# Shaping a minibinder against a TfoX N-terminal domain

A tryptophan sits near the N terminus of the target, a TfoX N-terminal domain-containing protein from Sporolactobacillus, and offers its broad indole ring to an 88-residue helical minibinder. The binder's third helix passes this ring and continues across the target's strands and loops. Every structure and binding outcome here is a prediction, with no affinity measurement behind it.

Target sequence: MDWEKADRNLGEYLGTLVADYACKKKLMFGAAVYFVNDNMWTGVKGKIVFLRLSENDRLTIQTESDEIRPFEPAPGRFMKEYVEVPESKLADDAFARKWLDISYSYVKSLPPKVKKEKKAPSKSKKQN

Starting binder: DEEEELLEELLEEIEEFLDEEEKEEMRRFMRLFRRNGLKSSIVMSYLEYLYFYYEAEYGGDYEELAKLAVRFFKLIWEEYAELEEEEQ

Each variant is built from and compared with the incumbent, the best design so far.

## Along helix 3

The first variant, Tyr58→His, leaves predicted binding about the same. At the end of helix 3, the tyrosine has no consistent partner, and histidine only grazes the target's Val114 and Lys116. The starting design remains the incumbent.

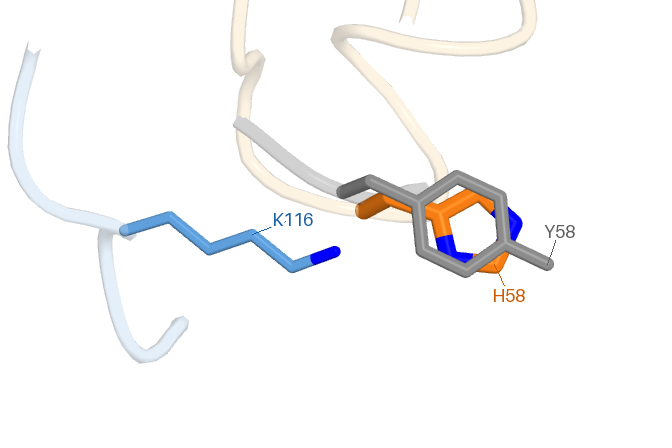
Tyr58→His beside the target's Lys116, with the old side chain gray, the new one orange and target residues blue. Only one of the repeated predictions is pictured each time, with dashes for its possible hydrogen bonds; the text counts only contacts that most of the models share.

With Glu55→Phe, computed binding goes up. The glutamate forms a salt bridge with the target's Lys26 and touches Met28. Phenylalanine gives up the charge pair but, in a shifted pose, lies against both residues and reaches Val33 and Phe35. This largely nonpolar patch probably suits a ring better than a carboxylate. Phe55 is carried forward.

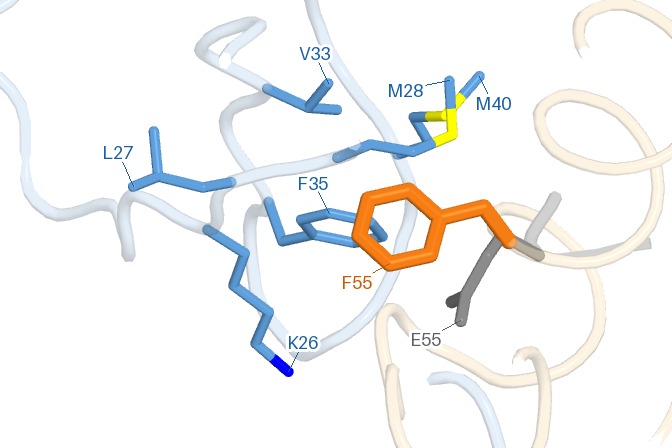
Glu55→Phe among the target's Lys26, Met28, Val33 and Phe35.

Leu10→Met/Ser45→Lys/Glu57→Arg makes predicted binding much stronger. In helix 1, Met10 keeps leucine's contact with the target's Phe29 and adds Trp3. Where serine touches the target's Ala74, the longer lysine reaches Asp2 and Trp3 and hydrogen-bonds to the Met1 backbone. Arg57 loses glutamate's salt bridge to the target's Lys116 and merely brushes Lys113.

The pose shifts, and the binder's Glu13 and Tyr62 gain hydrogen bonds to the target's backbone. Fuller enclosure of the tryptophan may help, but no single replacement can be credited. All three enter the incumbent.

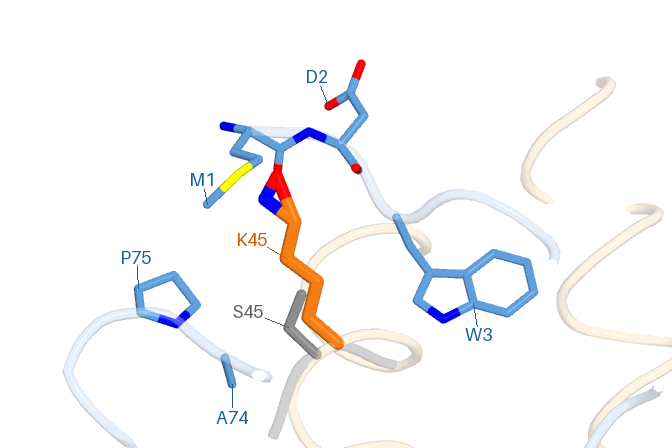
Ser45→Lys near the target's Met1, Asp2 and Trp3.

## Helix 4 and the middle of the interface

Computed binding goes down sharply with Ile76→Leu, which is discarded. Neither side chain at this helix 4 position holds a contact with the target, yet the binder's Tyr46 and Glu79 lose their contacts with the target's Arg77. Altered packing within the binder is possible, but local contacts do not explain the drop.

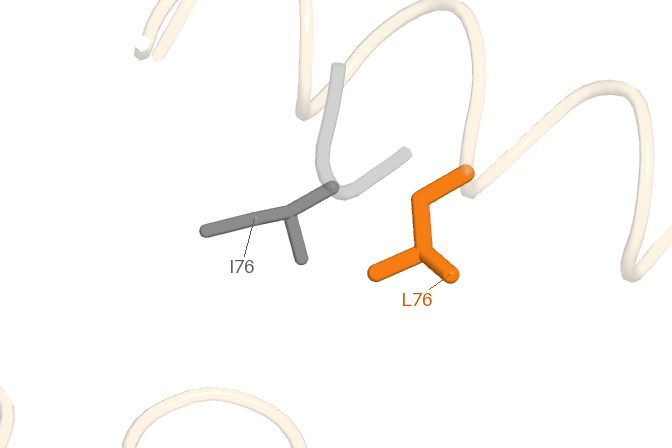
Ile76→Leu, with no target residue close enough to draw.

For Glu13→Asp/Tyr46→Leu/Ala56→Asn, predicted binding is much weaker, and no reliable arrangement of the complex emerges. In the incumbent, which stays, Glu13 hydrogen-bonds to the target's Phe29 backbone, Tyr46 lies along Ala74, Pro75 and Arg77, and Ala56 touches Met40. Aspartate has less reach and leucine lacks tyrosine's hydroxyl, but the individual effects cannot be separated.

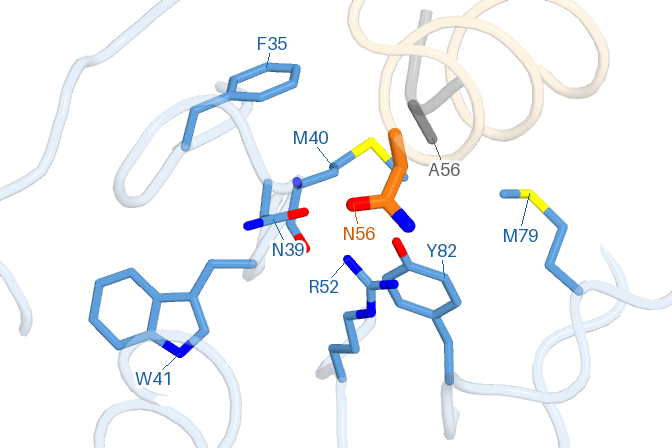
Ala56→Asn, overlaid on the earlier pose, near the target's Met40, Arg52 and Tyr82.

Phe52→Ala/Tyr53→Ser/Tyr62→Glu sends computed binding far down, leaves the placement uncertain and is dropped. The incumbent's Phe52 nestles among the target's Met28, Lys45 and Phe50, while Tyr53 skims Met79 and Tyr62 bonds to the Leu27 backbone. Removing the central Phe52 ring is a plausible cause, though it is not tested alone.

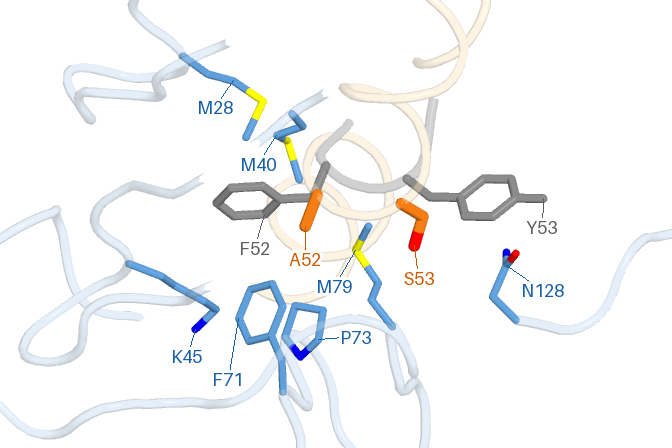
Phe52→Ala/Tyr53→Ser, overlaid on the earlier pose, near the target's Met28, Lys45 and Met79.

## Around the target's Trp3 and Met40

Predicted binding is weaker with Leu6→Phe. The ring keeps leucine's contact with the target's Trp3 and adds Phe29, so the contacts give no clear reason for the decline. A larger hydrophobic side chain is not necessarily a better fit, and Leu6 stays.

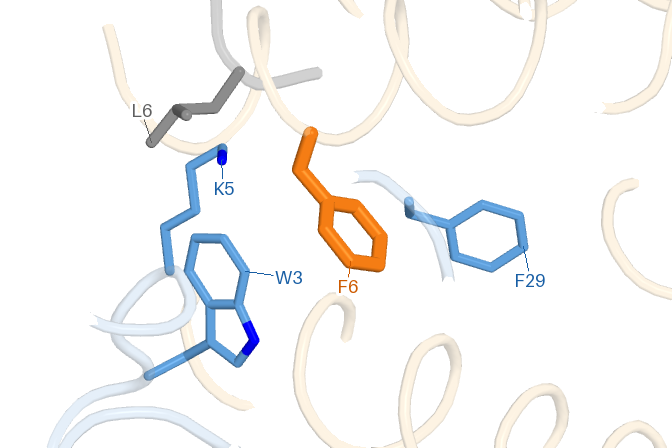
Leu6→Phe by the target's Trp3, Lys5 and Phe29, with the old binder overlaid on the new pose.

Ala56→Asp gives stronger predicted binding. Alanine simply touches the target's Met40. Aspartate keeps that contact, hydrogen-bonds to the Met40 backbone and forms salt bridges with the target's Arg52 and Lys113, so a short acidic side chain appears to complement this basic spot. The binder's Tyr54 and Leu68 also pick up the target's Pro121. This variant becomes the incumbent.

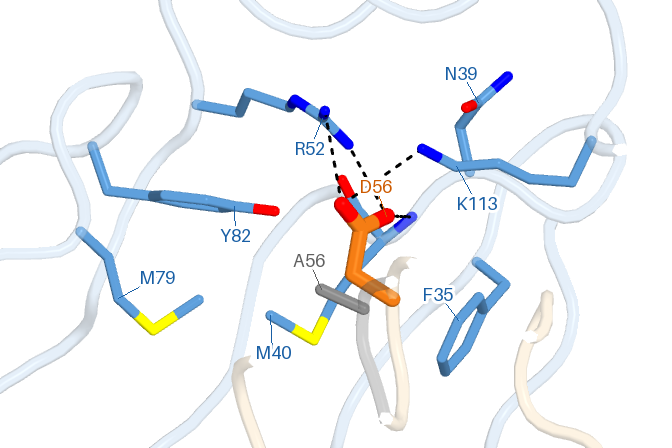
Ala56→Asp among the target's Met40, Arg52 and Lys113.

Under Leu6→Lys/Leu50→Tyr/Tyr53→Ser, computed binding goes down a long way. Locally, little changes: position 6 still meets the target's Trp3, position 50 has no lasting partner, and position 53 still skims Met79. The pose moves, however, and the binder's Ser41 loses its hydrogen bond to the target's Trp3 backbone. The incumbent stands.

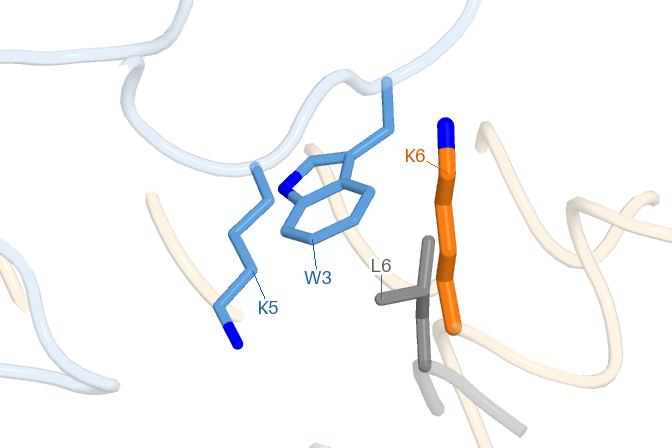
Leu6→Lys beside the target's Trp3 and Lys5.

Leu6→Lys alone makes predicted binding weaker, though less so than the triple replacement. Lysine still touches the target's Trp3, but the binder's Glu9 loses its salt bridge to the target's Lys5, and Glu13 and Ser41 lose their bonds to the target's backbone. Since phenylalanine also falls short, leucine's compact nonpolar shape may be what fits here, and it is retained.

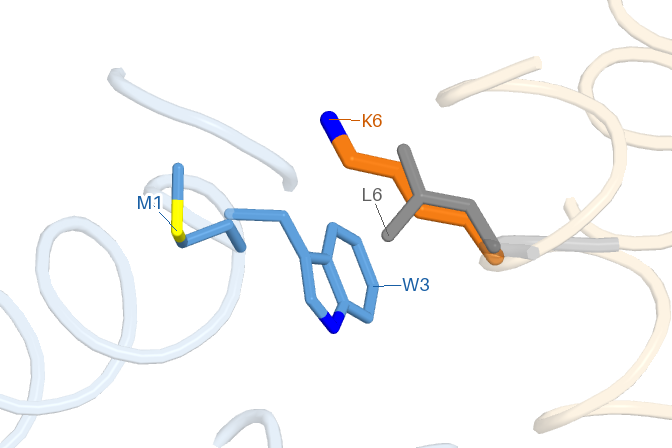
Leu6→Lys near the target's Met1 and Trp3, with the old binder overlaid on the new pose.

The next variant is Glu48→Trp, and its predicted binding is much weaker. Glutamate, in the middle of helix 3, hydrogen-bonds to the target's Trp3 and pairs with the target's Lys45. Tryptophan loses those polar links and, in a shifted pose, rests against the target's Met28, Phe29, Ala31 and Lys45. The added nonpolar surface apparently cannot compensate, so Glu48 stays.

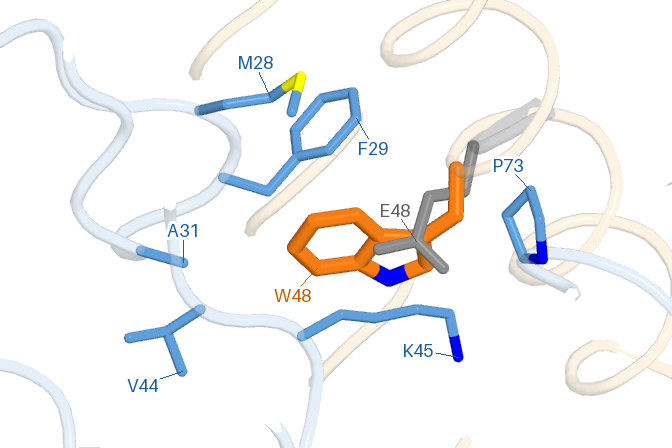
Glu48→Trp among the target's Met28, Phe29, Ala31 and Lys45, with the old binder overlaid on the new pose.

## Across the target's strands and out to Pro121

Computed binding hardly moves with Tyr62→Glu, and the incumbent is unchanged. The helix 4 tyrosine's hydrogen bond to the target's Leu27 backbone gives way to glancing contact with Lys26 and Leu27. That bond therefore seems dispensable in this design.

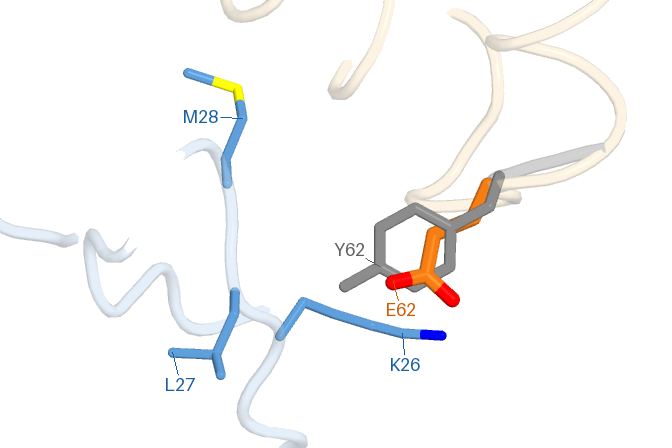
Tyr62→Glu beside the target's Lys26, Leu27 and Met28.

Tyr54→Ile brings computed binding down and is set aside. Tyrosine's ring lies against the target's Pro121, a common aromatic–proline pairing, whereas the shorter, branched isoleucine finds no stable partner. The binder's Tyr46 and Asp56 also lose hydrogen bonds to the target's backbone, suggesting that the ring helps seat helix 3.

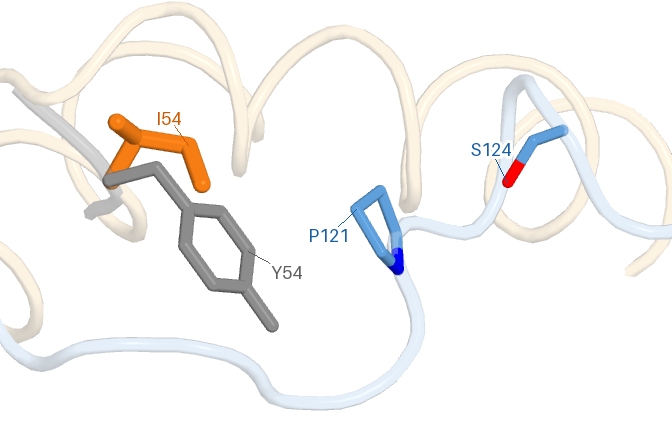
Tyr54→Ile near the target's Pro121 and Ser124.

Predicted binding is far weaker for Lys23→Ala/Glu48→Trp/Phe55→Met, which is not kept. Position 23, in helix 2, stays clear of the target. Trp48 touches the target's Trp3, Phe29 and Ala31 but again forfeits glutamate's polar bonds. Met55 holds the target's Phe35 and trades Lys26 and Met28 for Met40. Judging from its solo result, Trp48 could account for much of the loss.

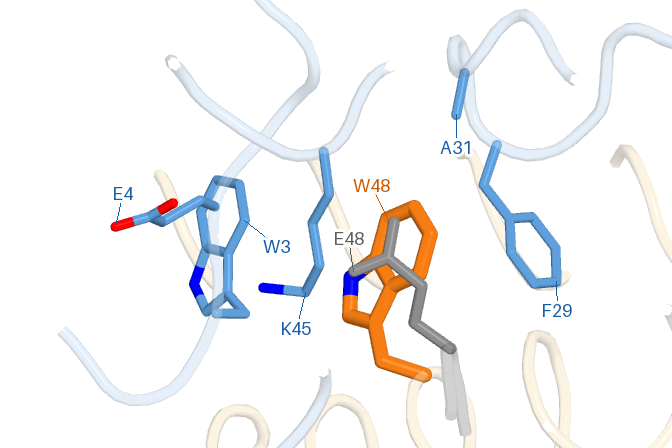
Glu48→Trp near the target's Trp3, Phe29, Ala31 and Lys45.

Taken by itself, Phe55→Met yields weaker predicted binding. Methionine meets the same target residues as phenylalanine, namely Lys26, Met28 and Phe35, while the binder's Tyr49 loses the target's Met79. A rigid, flat ring probably covers this patch better than a flexible chain. Phe55 remains.

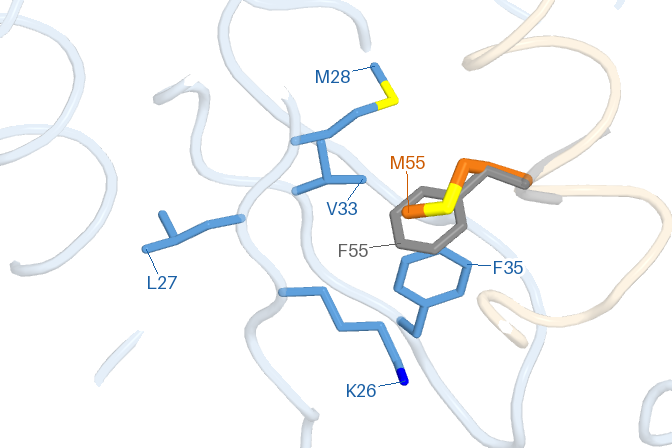
Phe55→Met among the target's Lys26, Met28 and Phe35.

With Tyr62→Gln, computed binding goes down steeply. Glutamine preserves the hydrogen bond to the target's Leu27 backbone, yet the distant binder residues Ser41 and Tyr46 lose their bonds to the target's Trp3 and Pro75. Because glutamate is tolerated here, the local contacts leave this result unexplained. Tyr62 stays.

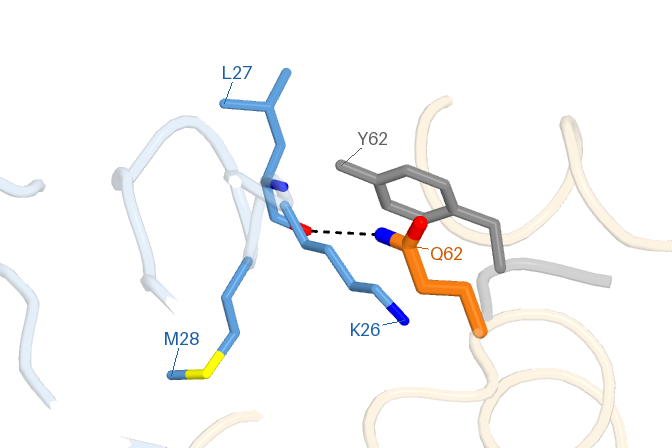
Tyr62→Gln beside the target's Lys26, Leu27 and Met28.

Glu13→Asp/Met44→Tyr/Asp56→Glu results in much weaker predicted binding. Asp13 loses glutamate's hold on the target's Phe29, and Tyr44 only brushes Trp3, against which methionine rests. Glu56 keeps aspartate's salt bridges and hydrogen bond, adding contact with the target's Phe35 and Asn39. The pose shifts, and loosening around the target's Trp3 and Phe29 is a possible cause, though no replacement is isolated. The incumbent holds.

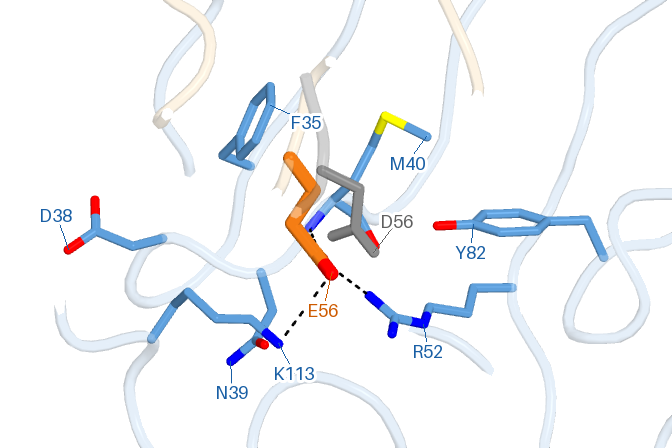
Asp56→Glu among the target's Phe35, Asn39, Met40, Arg52 and Lys113.

## What this target asks of a binder

The best design carries Leu10→Met/Ser45→Lys/Glu55→Phe/Ala56→Asp/Glu57→Arg. Its predicted binding is much stronger than that of the start, and its interface is modelled with confidence.

Final binder: DEEEELLEEMLEEIEEFLDEEEKEEMRRFMRLFRRNGLKSSIVMKYLEYLYFYYFDRYGGDYEELAKLAVRFFKLIWEEYAELEEEEQ

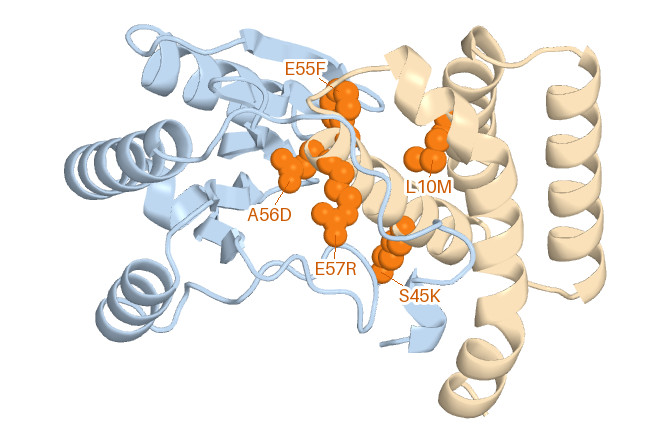
The final complex, with the target pale blue, the binder pale orange and side chains that differ from the start as orange spheres.

The predictions favor a binder that combines nonpolar contact with well-placed acids. Its Leu6, Met10, Met44 and Lys45 surround the target's Trp3, and its Glu13 reaches the target's Phe29 backbone. Along helix 3, the aromatic Tyr46 and Tyr49 cover the target's loop from Pro73 to Met79, while Tyr51 and Phe52 meet the target's Met28. Of these positions, only 6 is tested alone, with leucine preferred.

Single replacements support phenylalanine at binder position 55 for the target's Met28 and Phe35 patch, and tyrosine at 54 for Pro121. They also favor glutamate at 48, facing the target's Trp3 and Lys45, and aspartate at 56, facing Arg52 and Lys113.

The computed results argue against tryptophan at binder position 48, lysine or phenylalanine at 6, isoleucine at 54 and methionine at 55. Glutamine at 62 and leucine at 76 are also best avoided, although their own contacts do not reveal why.